Student: My target is a flavodoxin domain-containing protein from Chromatiaceae, or possibly one domain of it. Where does my 92-residue minibinder sit?

Target: MTASTTLSRRTVLKIGASALLASLAARRFAGLIAESLADDDRILLLYGTKYGATRDTAQWIADGLQRPVELVDIRDSGNPDGYGEKARFILGSAVFTEGPMRTMCDYIREHASVLNGRVVATFVVCGSSPDSEKGQARIASYLSQLNAPLRPAPTLSRAFGGRLMVAKLTDEDRDALTRFYAIARQQPLADWDRTDPRAAAQFADRLRGSVFND

Starting binder: MLEDKTPEELIELGEEYAEEGKVNEFFNELFDYLLEIPDEESQKALAEALIEVYEKADEGEAYSGVKILLYTVKVAFLGEDPDDYDPDDFFN

Predicted starting complex, target first:
Amino acid sequence: MTASTTLSRRTVLKIGASALLASLAARRFAGLIAESLADDDRILLLYGTKYGATRDTAQWIADGLQRPVELVDIRDSGNPDGYGEKARFILGSAVFTEGPMRTMCDYIREHASVLNGRVVATFVVCGSSPDSEKGQARIASYLSQLNAPLRPAPTLSRAFGGRLMVAKLTDEDRDALTRFYAIARQQPLADWDRTDPRAAAQFADRLRGSVFND
Amino acid sequence: MLEDKTPEELIELGEEYAEEGKVNEFFNELFDYLLEIPDEESQKALAEALIEVYEKADEGEAYSGVKILLYTVKVAFLGEDPDDYDPDDFFN
């Protein structure tokens, strides 16, 4: 209760202004709490895939994190601002045309200001072998291309083996691959699967220990 | 069909196919023609022209089959190392 029952017009306006400022501050505080709670513990794994091997690897990583992870196909991901200011990201991409998928690269470049400082890991899924010098060079190039627009560079980054399911290919892709295998490799086109749930789990263990401090 | 055309005519035809969105059809037909050319120098010249047509028509992931055929052209007709290319990367 004010001590003055005969307040001047100027004093009443000051009390009203103070109450308005306190109300605005309370709303701002409630908004900050709601936003903080909405952002808490959000991990977004955004992935780009053509035939699903990258999505499966993303799922195995998410399962290994042993905490809530939201998997989002990059084609369905809107502006990352919508995930909250404390959201952290893992970015995974298939390879096409000697690099990560264009959709993923474009997403990173378009949203760099939101993603910077919040991408904790990256990965690629590809057919290149880590056991050969040329396969290692291609893998290094793919990871470099994915990471180059990210500031800072992610703490953890690696490649995983992919797979080829001939029956799932378009007719054009199947015909072209058949010719490449026959002419360039002198081998028939056949299914192969080098996806690796154990490697994905080990990557998740590294993330839990070094990034999420579990 | 393609066997009666000069390299210059094939480049022009490829540009027409690209404008119509028929790049995949053109590259399959041209690749079959390449396999039939007996003269190695003529094969290499056409292979190089085919790569030039592709660079004008490349629309990314929609043309993965064409990109794979170009790897095959580079290895088979231009002497490039098959280990420099891994189209298996494209399907994950």
């Amino acid at each position: 209760m004010t001590a003055s029952t005969t307040l001047s017009r100027r004093t009443v306006l000051k009390i009203g202004a103070s109450a308005l400022l306190a109300s605005l501050a309370a709303r701002r505080f409630a908004g900050l709490i709601a936003e903080s709670l909405a952002d808490d513990d959000r991990i977004l794994l955004l992935y780009g895939t053509k035939y699903g091997a990258t999505r499966d690897t993303a799922q195995w990583i998410a399962d290994g994190l042993q905490r809530p992870v939201e998997l989002v196909d990059i084609r369905d991901s809107g502006n990352p601002d919508g995930y909250g200011e404390k959201a952290r990201f893992i970015l995974g991409s298939a390879v096409f045309t000697e690099g990560p998928m264009r959709t993923m690269c474009d997403y990173i470049r378009e949203h760099a200001s939101v993603l910077n400082g919040r991408v904790v890991a990256t990965f690629v899924v590809c057919g290149s072998s880590p056991d050969s010098e040329k396969g290692q060079a291609r893998i290094a190039s793919y990871l470099s291309q994915l990471n180059a627009p990210l500031r800072p560079a992610p703490t953890l980054s690696r490649a995983f083996g992919g797979r080829l399911m001939v029956a799932k290919l378009t007719d054009e892709d199947r015909d072209a691959l058949t010719r490449f295998y026959a002419i360039a490799r002198q081998q028939p086109l056949a299914d192969w699967d080098r996806t690796d749930p154990r490697a994905a789990a080990q990557f998740a263990d590294r993330l839990r220990g070094s990034v999420f401090n579990d | 069909m393609l066997e009666d055309k000069t390299p210059e005519e094939l480049i022009e035809l490829g540009e027409e196919y690209a404008e119509e969105g028929k790049v995949n059809e053109f590259f399959n037909e041209l690749f079959d023609y390449l396999l039939e050319i007996p003269d190695e120098e003529s094969q290499k010249a056409l292979a190089e022209a085919l790569i030039e047509v592709y660079e004008k028509a490349d629309e990314g992931e929609a043309y993965s089959g064409v990109k794979i055929l170009l790897y095959t052209v580079k290895v088979a007709f231009l002497g490039e190392d098959p280990d420099d290319y891994d189209p298996d990367d494209f399907f994950n």

Tutor: Two binder helices lie against the target helix spanning Glu172 to Arg185, and the binder's tail reaches among neighbouring loops and strands. All structures and outcomes here are computed, not measured. Each step is compared with the parent, the best design so far.

Student: How do p.Tyr71Leu, p.Glu80Tyr and p.Asn92Gln affect affinity?

Tutor: Predicted affinity decreases. Leu71 still touches target Phe180 but lacks tyrosine's hydrogen bond to target Glu98, a possible cause. Terminal Gln92 keeps its backbone bonds, and position 80 makes no lasting contact either way.

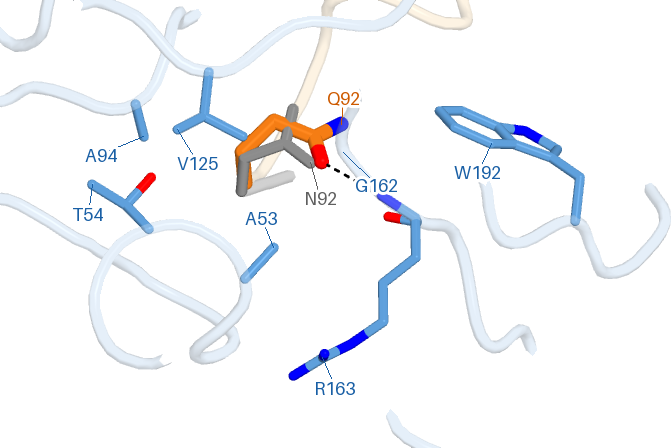
Close-up of p.Asn92Gln with target Ala53, Thr54 and Arg163; old side chain gray, new orange, target blue. In every panel, a dashed line is a polar contact in that particular model; a bond that most other predictions lack is treated as absent in the text.

Student: What would you expect from p.Gly65Asp, p.Ile68Glu and p.Asp83Glu?

Tutor: Expect much weaker binding. On the binder's fourth helix, Asp65 brings negative charge beside target Glu172 and Asp173, while Glu68 gives up hydrophobic contact with target Leu177 and Phe180. Both probably hurt. Glu83 keeps its backbone bond.

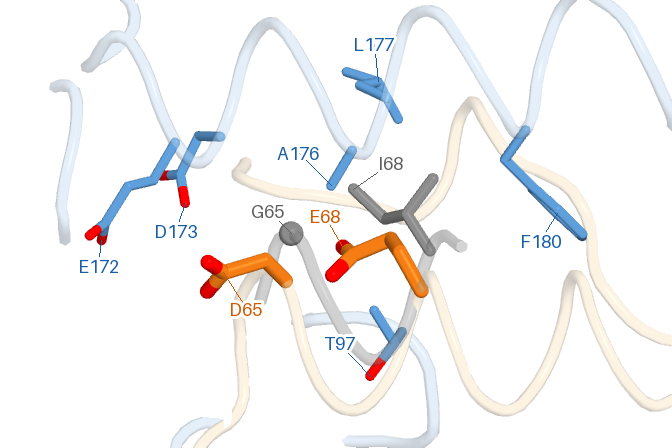
p.Ile68Glu and p.Gly65Asp with target Glu172, Asp173, Leu177 and Phe180.

Student: Do p.Phe31Tyr, p.Leu69Phe and p.Asp89Lys weaken or strengthen the grip?

Tutor: They greatly weaken the predicted grip, and the binder shifts. In the tail, Asp89 hydrogen-bonds to target Gly127, Ser128 and Tyr142; lysine loses those bonds. Phe69 also leaves target Ala176 and Arg179, whereas Tyr31 keeps its contacts.

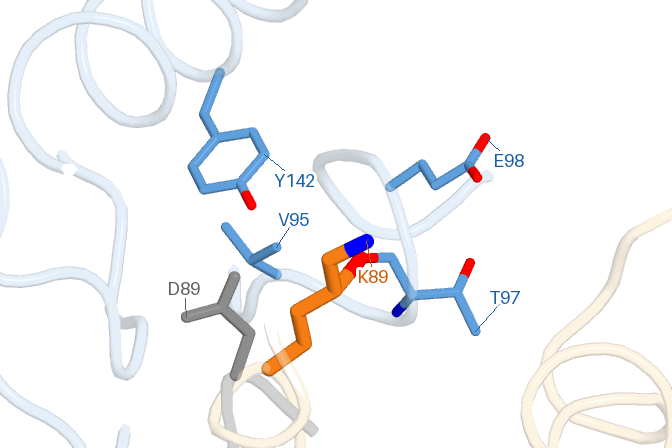
p.Asp89Lys with target Val95, Thr97 and Tyr142, the old binder overlaid on the new pose.

Student: With p.Phe31Met, p.Ala76Tyr and p.Asp88Pro, is binding more or less avid?

Tutor: Far less avid, as modelled. Proline cannot replace Asp88's hydrogen bond to target Tyr181 or its salt bridge to target Arg185. Met31 loses target Arg179, and Tyr76's contact with target Ile183 apparently cannot compensate.

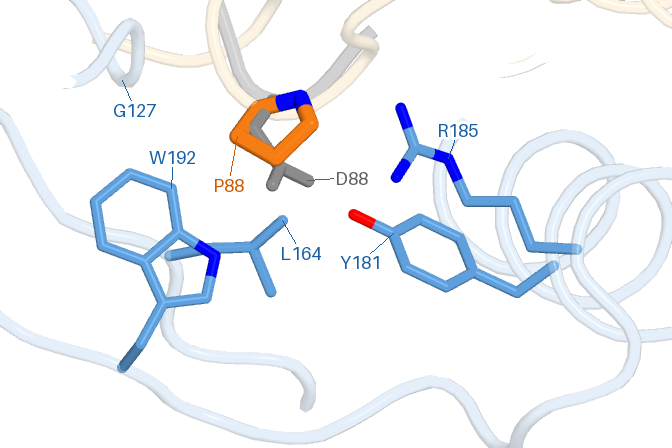
p.Asp88Pro with target Tyr181, Arg185 and Trp192.

Student: Good or bad for binding: p.Glu61Val, p.Val75Asp and p.Asp89Leu?

Tutor: Very bad, in the prediction. The binder moves, and Leu89 abandons the polar network for target Leu177 and Phe180. Val61 loses its contacts, although Asp75 gains a salt bridge to target Arg185.

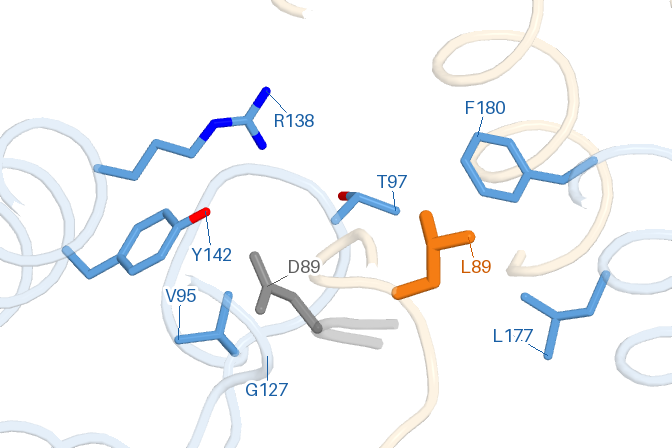
p.Asp89Leu with target Gly127, Tyr142, Leu177 and Phe180.

Student: Evaluate p.Asn28Phe, p.Ile68Thr and p.Asp86Asn.

Tutor: Predicted affinity increases, and this becomes the parent. Phe28, on the second helix, lies against target Glu172, Asp175 and Ala176. Thr68 keeps isoleucine's contacts. Neutral Asn86 trades salt bridges for hydrogen bonds to target Gly127, Ser128 and Arg185. No single change can claim the gain.

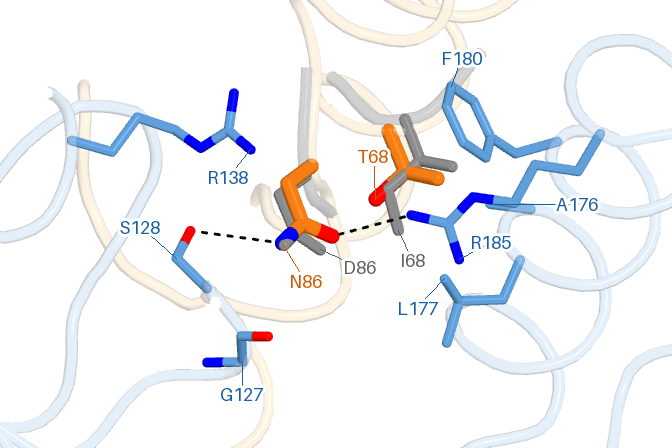
p.Asp86Asn and p.Ile68Thr with target Gly127, Ser128, Phe180 and Arg185.

Student: What should I expect from p.Glu59Ile, p.Ser64Asp and p.Asn86Gln?

Tutor: Expect roughly unchanged binding, so the parent stays. Gln86 loses asparagine's hydrogen bonds, but Asp64 forms a salt bridge with target Lys50, perhaps offsetting that. Ile59 has no lasting contact.

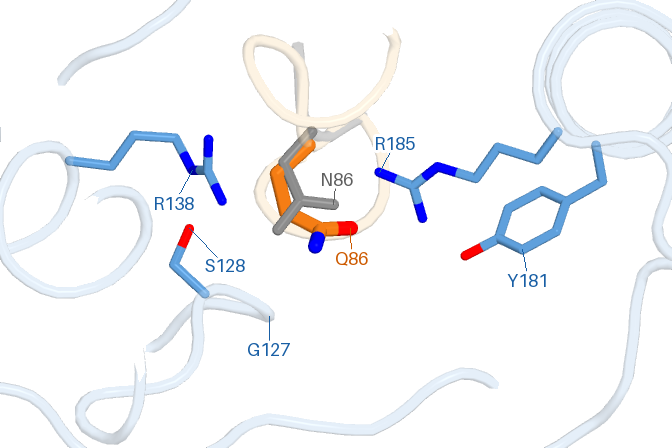
p.Asn86Gln with target Gly127, Ser128 and Arg138.

Student: Do p.Glu59Leu, p.Glu61Tyr and p.Asp88Glu loosen or tighten the grip?

Tutor: Neither; the predicted grip is essentially unchanged, and the parent stays. Glu88 preserves the bonds to target Tyr181 and Arg185, and Leu59 only grazes the target. Loop residue Tyr61 adds contacts with target Arg75, Phe96 and Met101, without evident benefit.

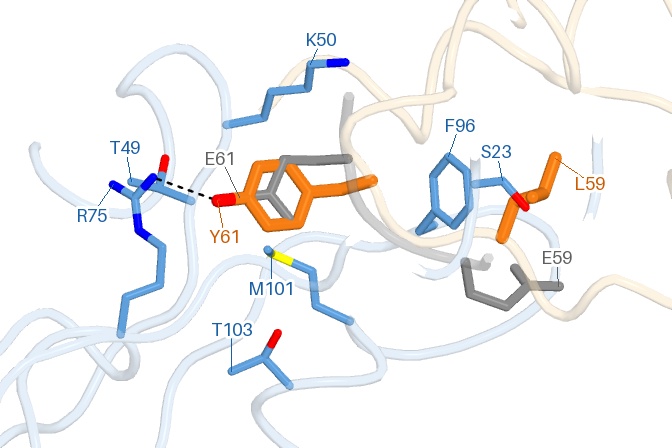
p.Glu61Tyr and p.Glu59Leu with target Lys50, Arg75 and Phe96, the old binder overlaid on the new pose.

Student: Does the p.Asp88Trp, p.Phe90Ile and p.Asn92Val variant bind more or less avidly?

Tutor: Less avidly, by prediction. Val92 loses the terminal hydrogen bonds to target Thr49, Ala53, Thr54 and Arg163. Trp88 forfeits the salt bridge, and Ile90 loses target Phe96. Hydrophobic contact seems a poor substitute for the tail's polar bonds.

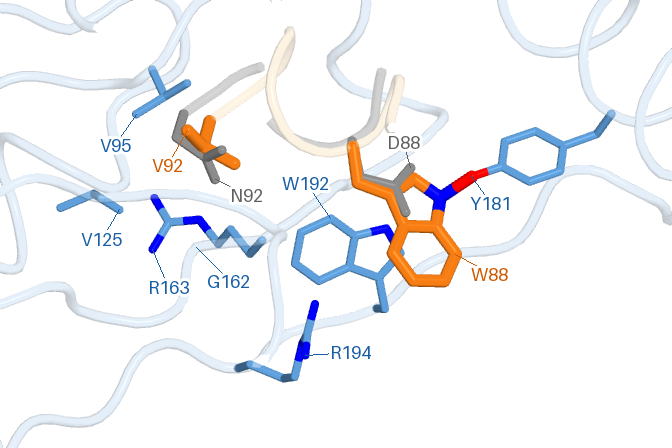
p.Asn92Val and p.Asp88Trp with target Val125, Arg163, Tyr181 and Trp192.

Student: Good or bad: p.Phe28Ala, p.Asp88Glu and p.Asp89Glu?

Tutor: Neither, as computed, so the parent stays. Glu88 still pairs with target Arg185, and Glu89 still bonds to target Ser128 and Tyr142, suggesting that the carboxylates matter more than their reach. Ala28 sheds the ring's packing, so that ring may be dispensable.

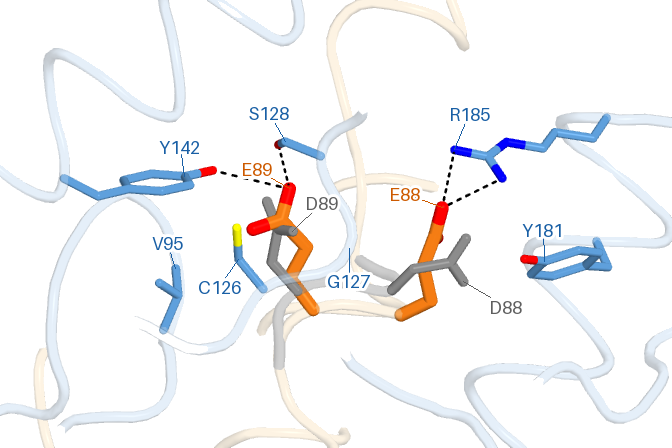
p.Asp89Glu and p.Asp88Glu with target Ser128, Tyr142 and Arg185.

Student: What is the effect of p.Leu69Val, p.Asp84Arg and p.Asn92Met?

Tutor: Predicted affinity decreases. Met92 gains hydrophobic neighbours but loses asparagine's hydrogen bonds. Arg84 swaps a salt bridge with target Lys134 for one with target Glu98, and the shorter Val69 no longer reaches target Arg179.

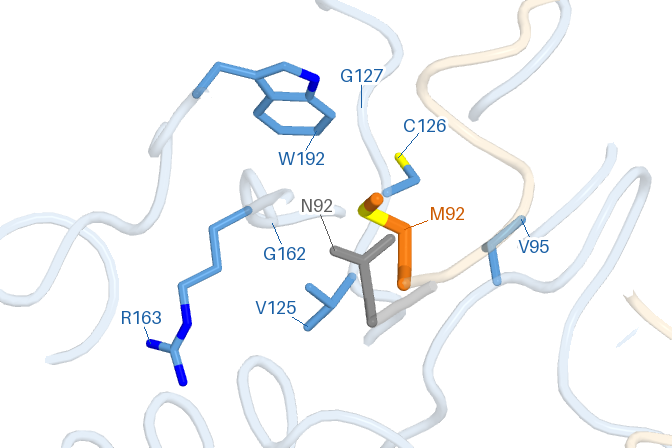
p.Asn92Met with target Val95, Val125, Arg163 and Trp192.

Student: What would you expect with p.Asn24Thr, p.Glu59Asn and p.Tyr71Arg?

Tutor: Expect weaker binding. Arg71 leaves target Phe180 for target Thr97, removing a possibly useful aromatic contact. Thr24 loses a hydrogen bond to target Glu172, and Asn59 stays peripheral.

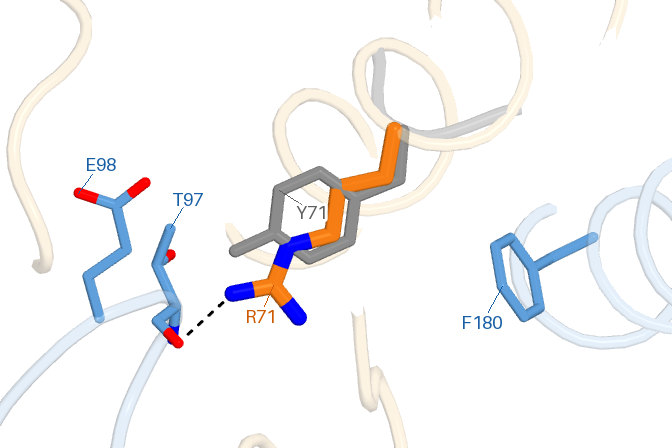
p.Tyr71Arg with target Thr97, Glu98 and Phe180.

Student: Is the grip weaker or stronger with p.Phe28Trp, p.Gly65Tyr and p.Asp83Trp?

Tutor: Weaker, in the model. Tyr65 loses glycine's backbone bond to target Asp173, as Asp65 does, suggesting little room there. Trp28 exchanges target Ala176 for Arg179, and Trp83 keeps its backbone bond to target Arg138.

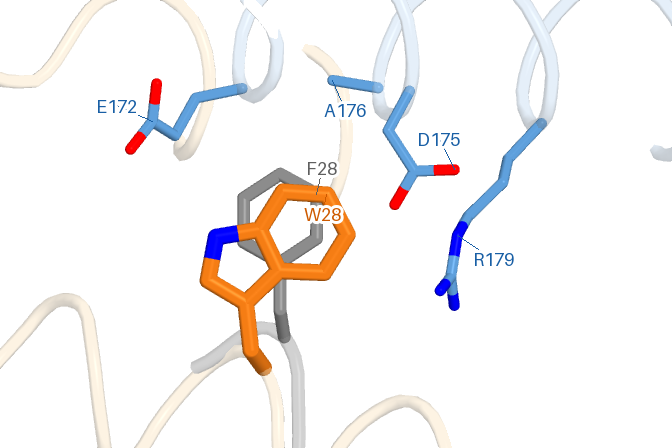
p.Phe28Trp with target Glu172, Asp175, Ala176 and Arg179.

Student: More or less avid with p.Glu61Asp, p.Tyr63Ala and p.Pro87Asp?

Tutor: Less avid, as predicted. Asp61 moves from target Lys50 toward Arg102 and Thr103, and Ala63 loses only a glancing contact. Asp87 gives up target Leu177 and pairs with target Arg185, which binder Asn86 and Asp88 release, so it may merely compete with its neighbours.

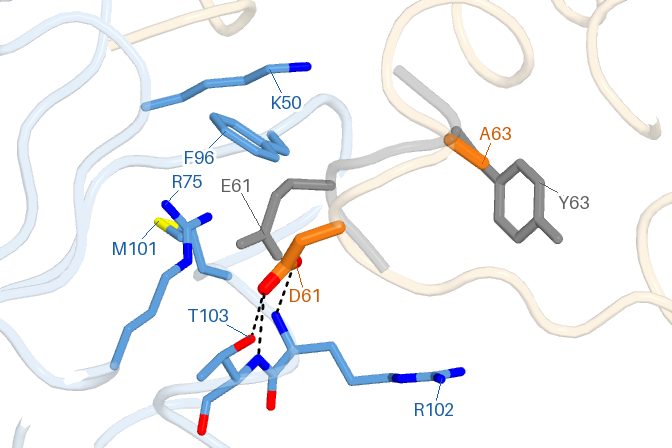
p.Glu61Asp and p.Tyr63Ala with target Lys50, Phe96, Arg102 and Thr103.

Student: Good or bad: p.Asn24Phe, p.Phe28Asn and p.Leu50Tyr?

Tutor: Good, by prediction, and this becomes the parent. Phe24 trades a hydrogen bond for packing against target Glu172 and Ala176, while the restored Asn28 hydrogen-bonds to target Asp175 and Arg179. Moving the ring one helical turn may satisfy both patches. Tyr50 makes no lasting target contact, though an indirect contribution remains possible.

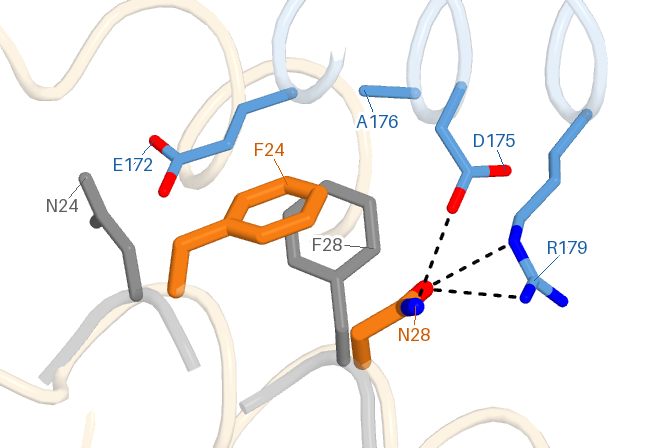
p.Phe28Asn and p.Asn24Phe with target Glu172, Asp175, Ala176 and Arg179.

Student: Evaluate p.Phe31Ala, p.Lys67Glu and p.Phe90Met.

Tutor: Predicted affinity decreases. Ala31 loses the ring's packing against target Arg179 and Ile183. Glu67 replaces a salt bridge to target Glu98 with likely repulsion, and Met90 exchanges target Val95 and Thr97 for Phe96.

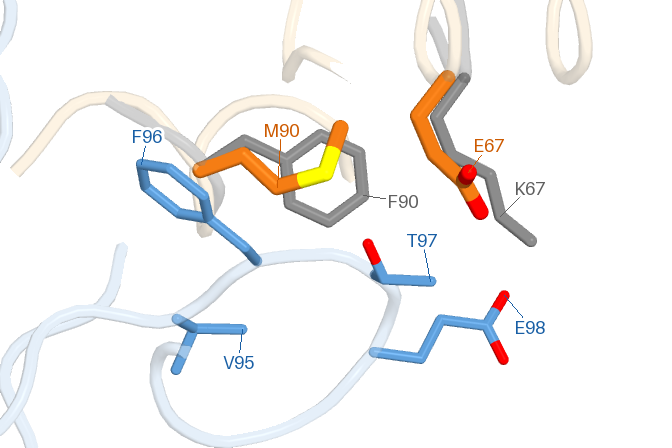
p.Phe90Met and p.Lys67Glu with target Val95, Phe96, Thr97 and Glu98.

Student: What would you expect from p.Asn86Ser, p.Pro87Val and p.Asp89Pro?

Tutor: Expect weaker binding. Val87 keeps proline's contacts, but Ser86 and Pro89 both lose their hydrogen bonds around target Gly127 and Ser128, the likely cause. Pro89 also lacks the salt bridge to target Arg138.

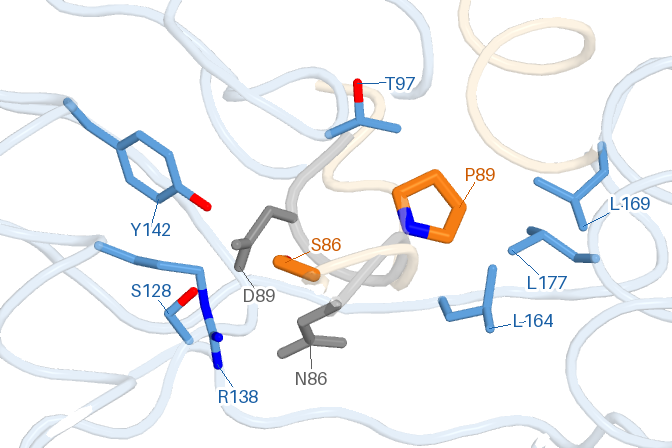
p.Asp89Pro and p.Asn86Ser with target Ser128, Arg138 and Tyr142, the old binder overlaid on the new pose.

Student: Which design is best overall?

Tutor: The current parent, which differs from the start by p.Asn24Phe, p.Leu50Tyr, p.Ile68Thr and p.Asp86Asn. It is predicted to bind better, with a confidently modelled interface.

Final binder: MLEDKTPEELIELGEEYAEEGKVFEFFNELFDYLLEIPDEESQKALAEAYIEVYEKADEGEAYSGVKTLLYTVKVAFLGEDPDDYNPDDFFN

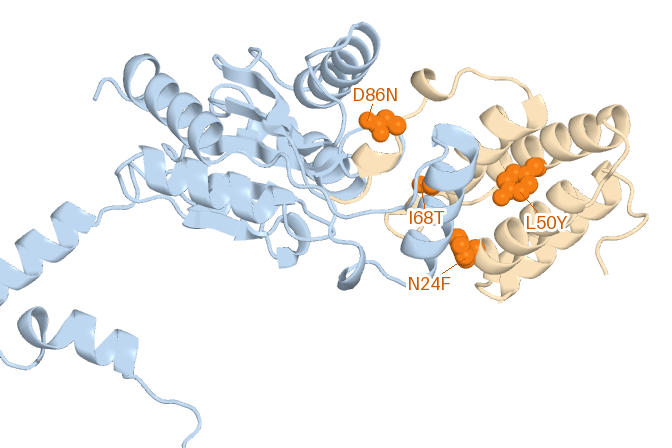
The final complex, target pale blue and binder pale orange, with side chains that differ from the start as orange spheres.

Student: What does this target want from a binder?

Tutor: The changes come in groups, so each preference is an inference. In the binder's tail, the predictions favor carboxylates at 88 and 89, the first for target Arg185 and the second for target Ser128 and Tyr142. They also favor Asn86 and Asn92 for hydrogen bonding, with Pro87 and Phe90 for packing. Phe91, never varied, rests against target Tyr51, Leu164 and Leu177.

On the binder's helices, they favor aromatic rings at 24, 31 and 71, hydrogen-bonding Asn28, tiny Gly65, positive Lys67, and uncharged residues at 68 and 69 against the target's hydrophobic patch around Ala176. Binder positions 59 and 61 look more forgiving. The predictions argue against acids at 65, 67 or 68, bulk at 65, hydrophobic residues at 92, and especially removing the negative charge at 88 or 89.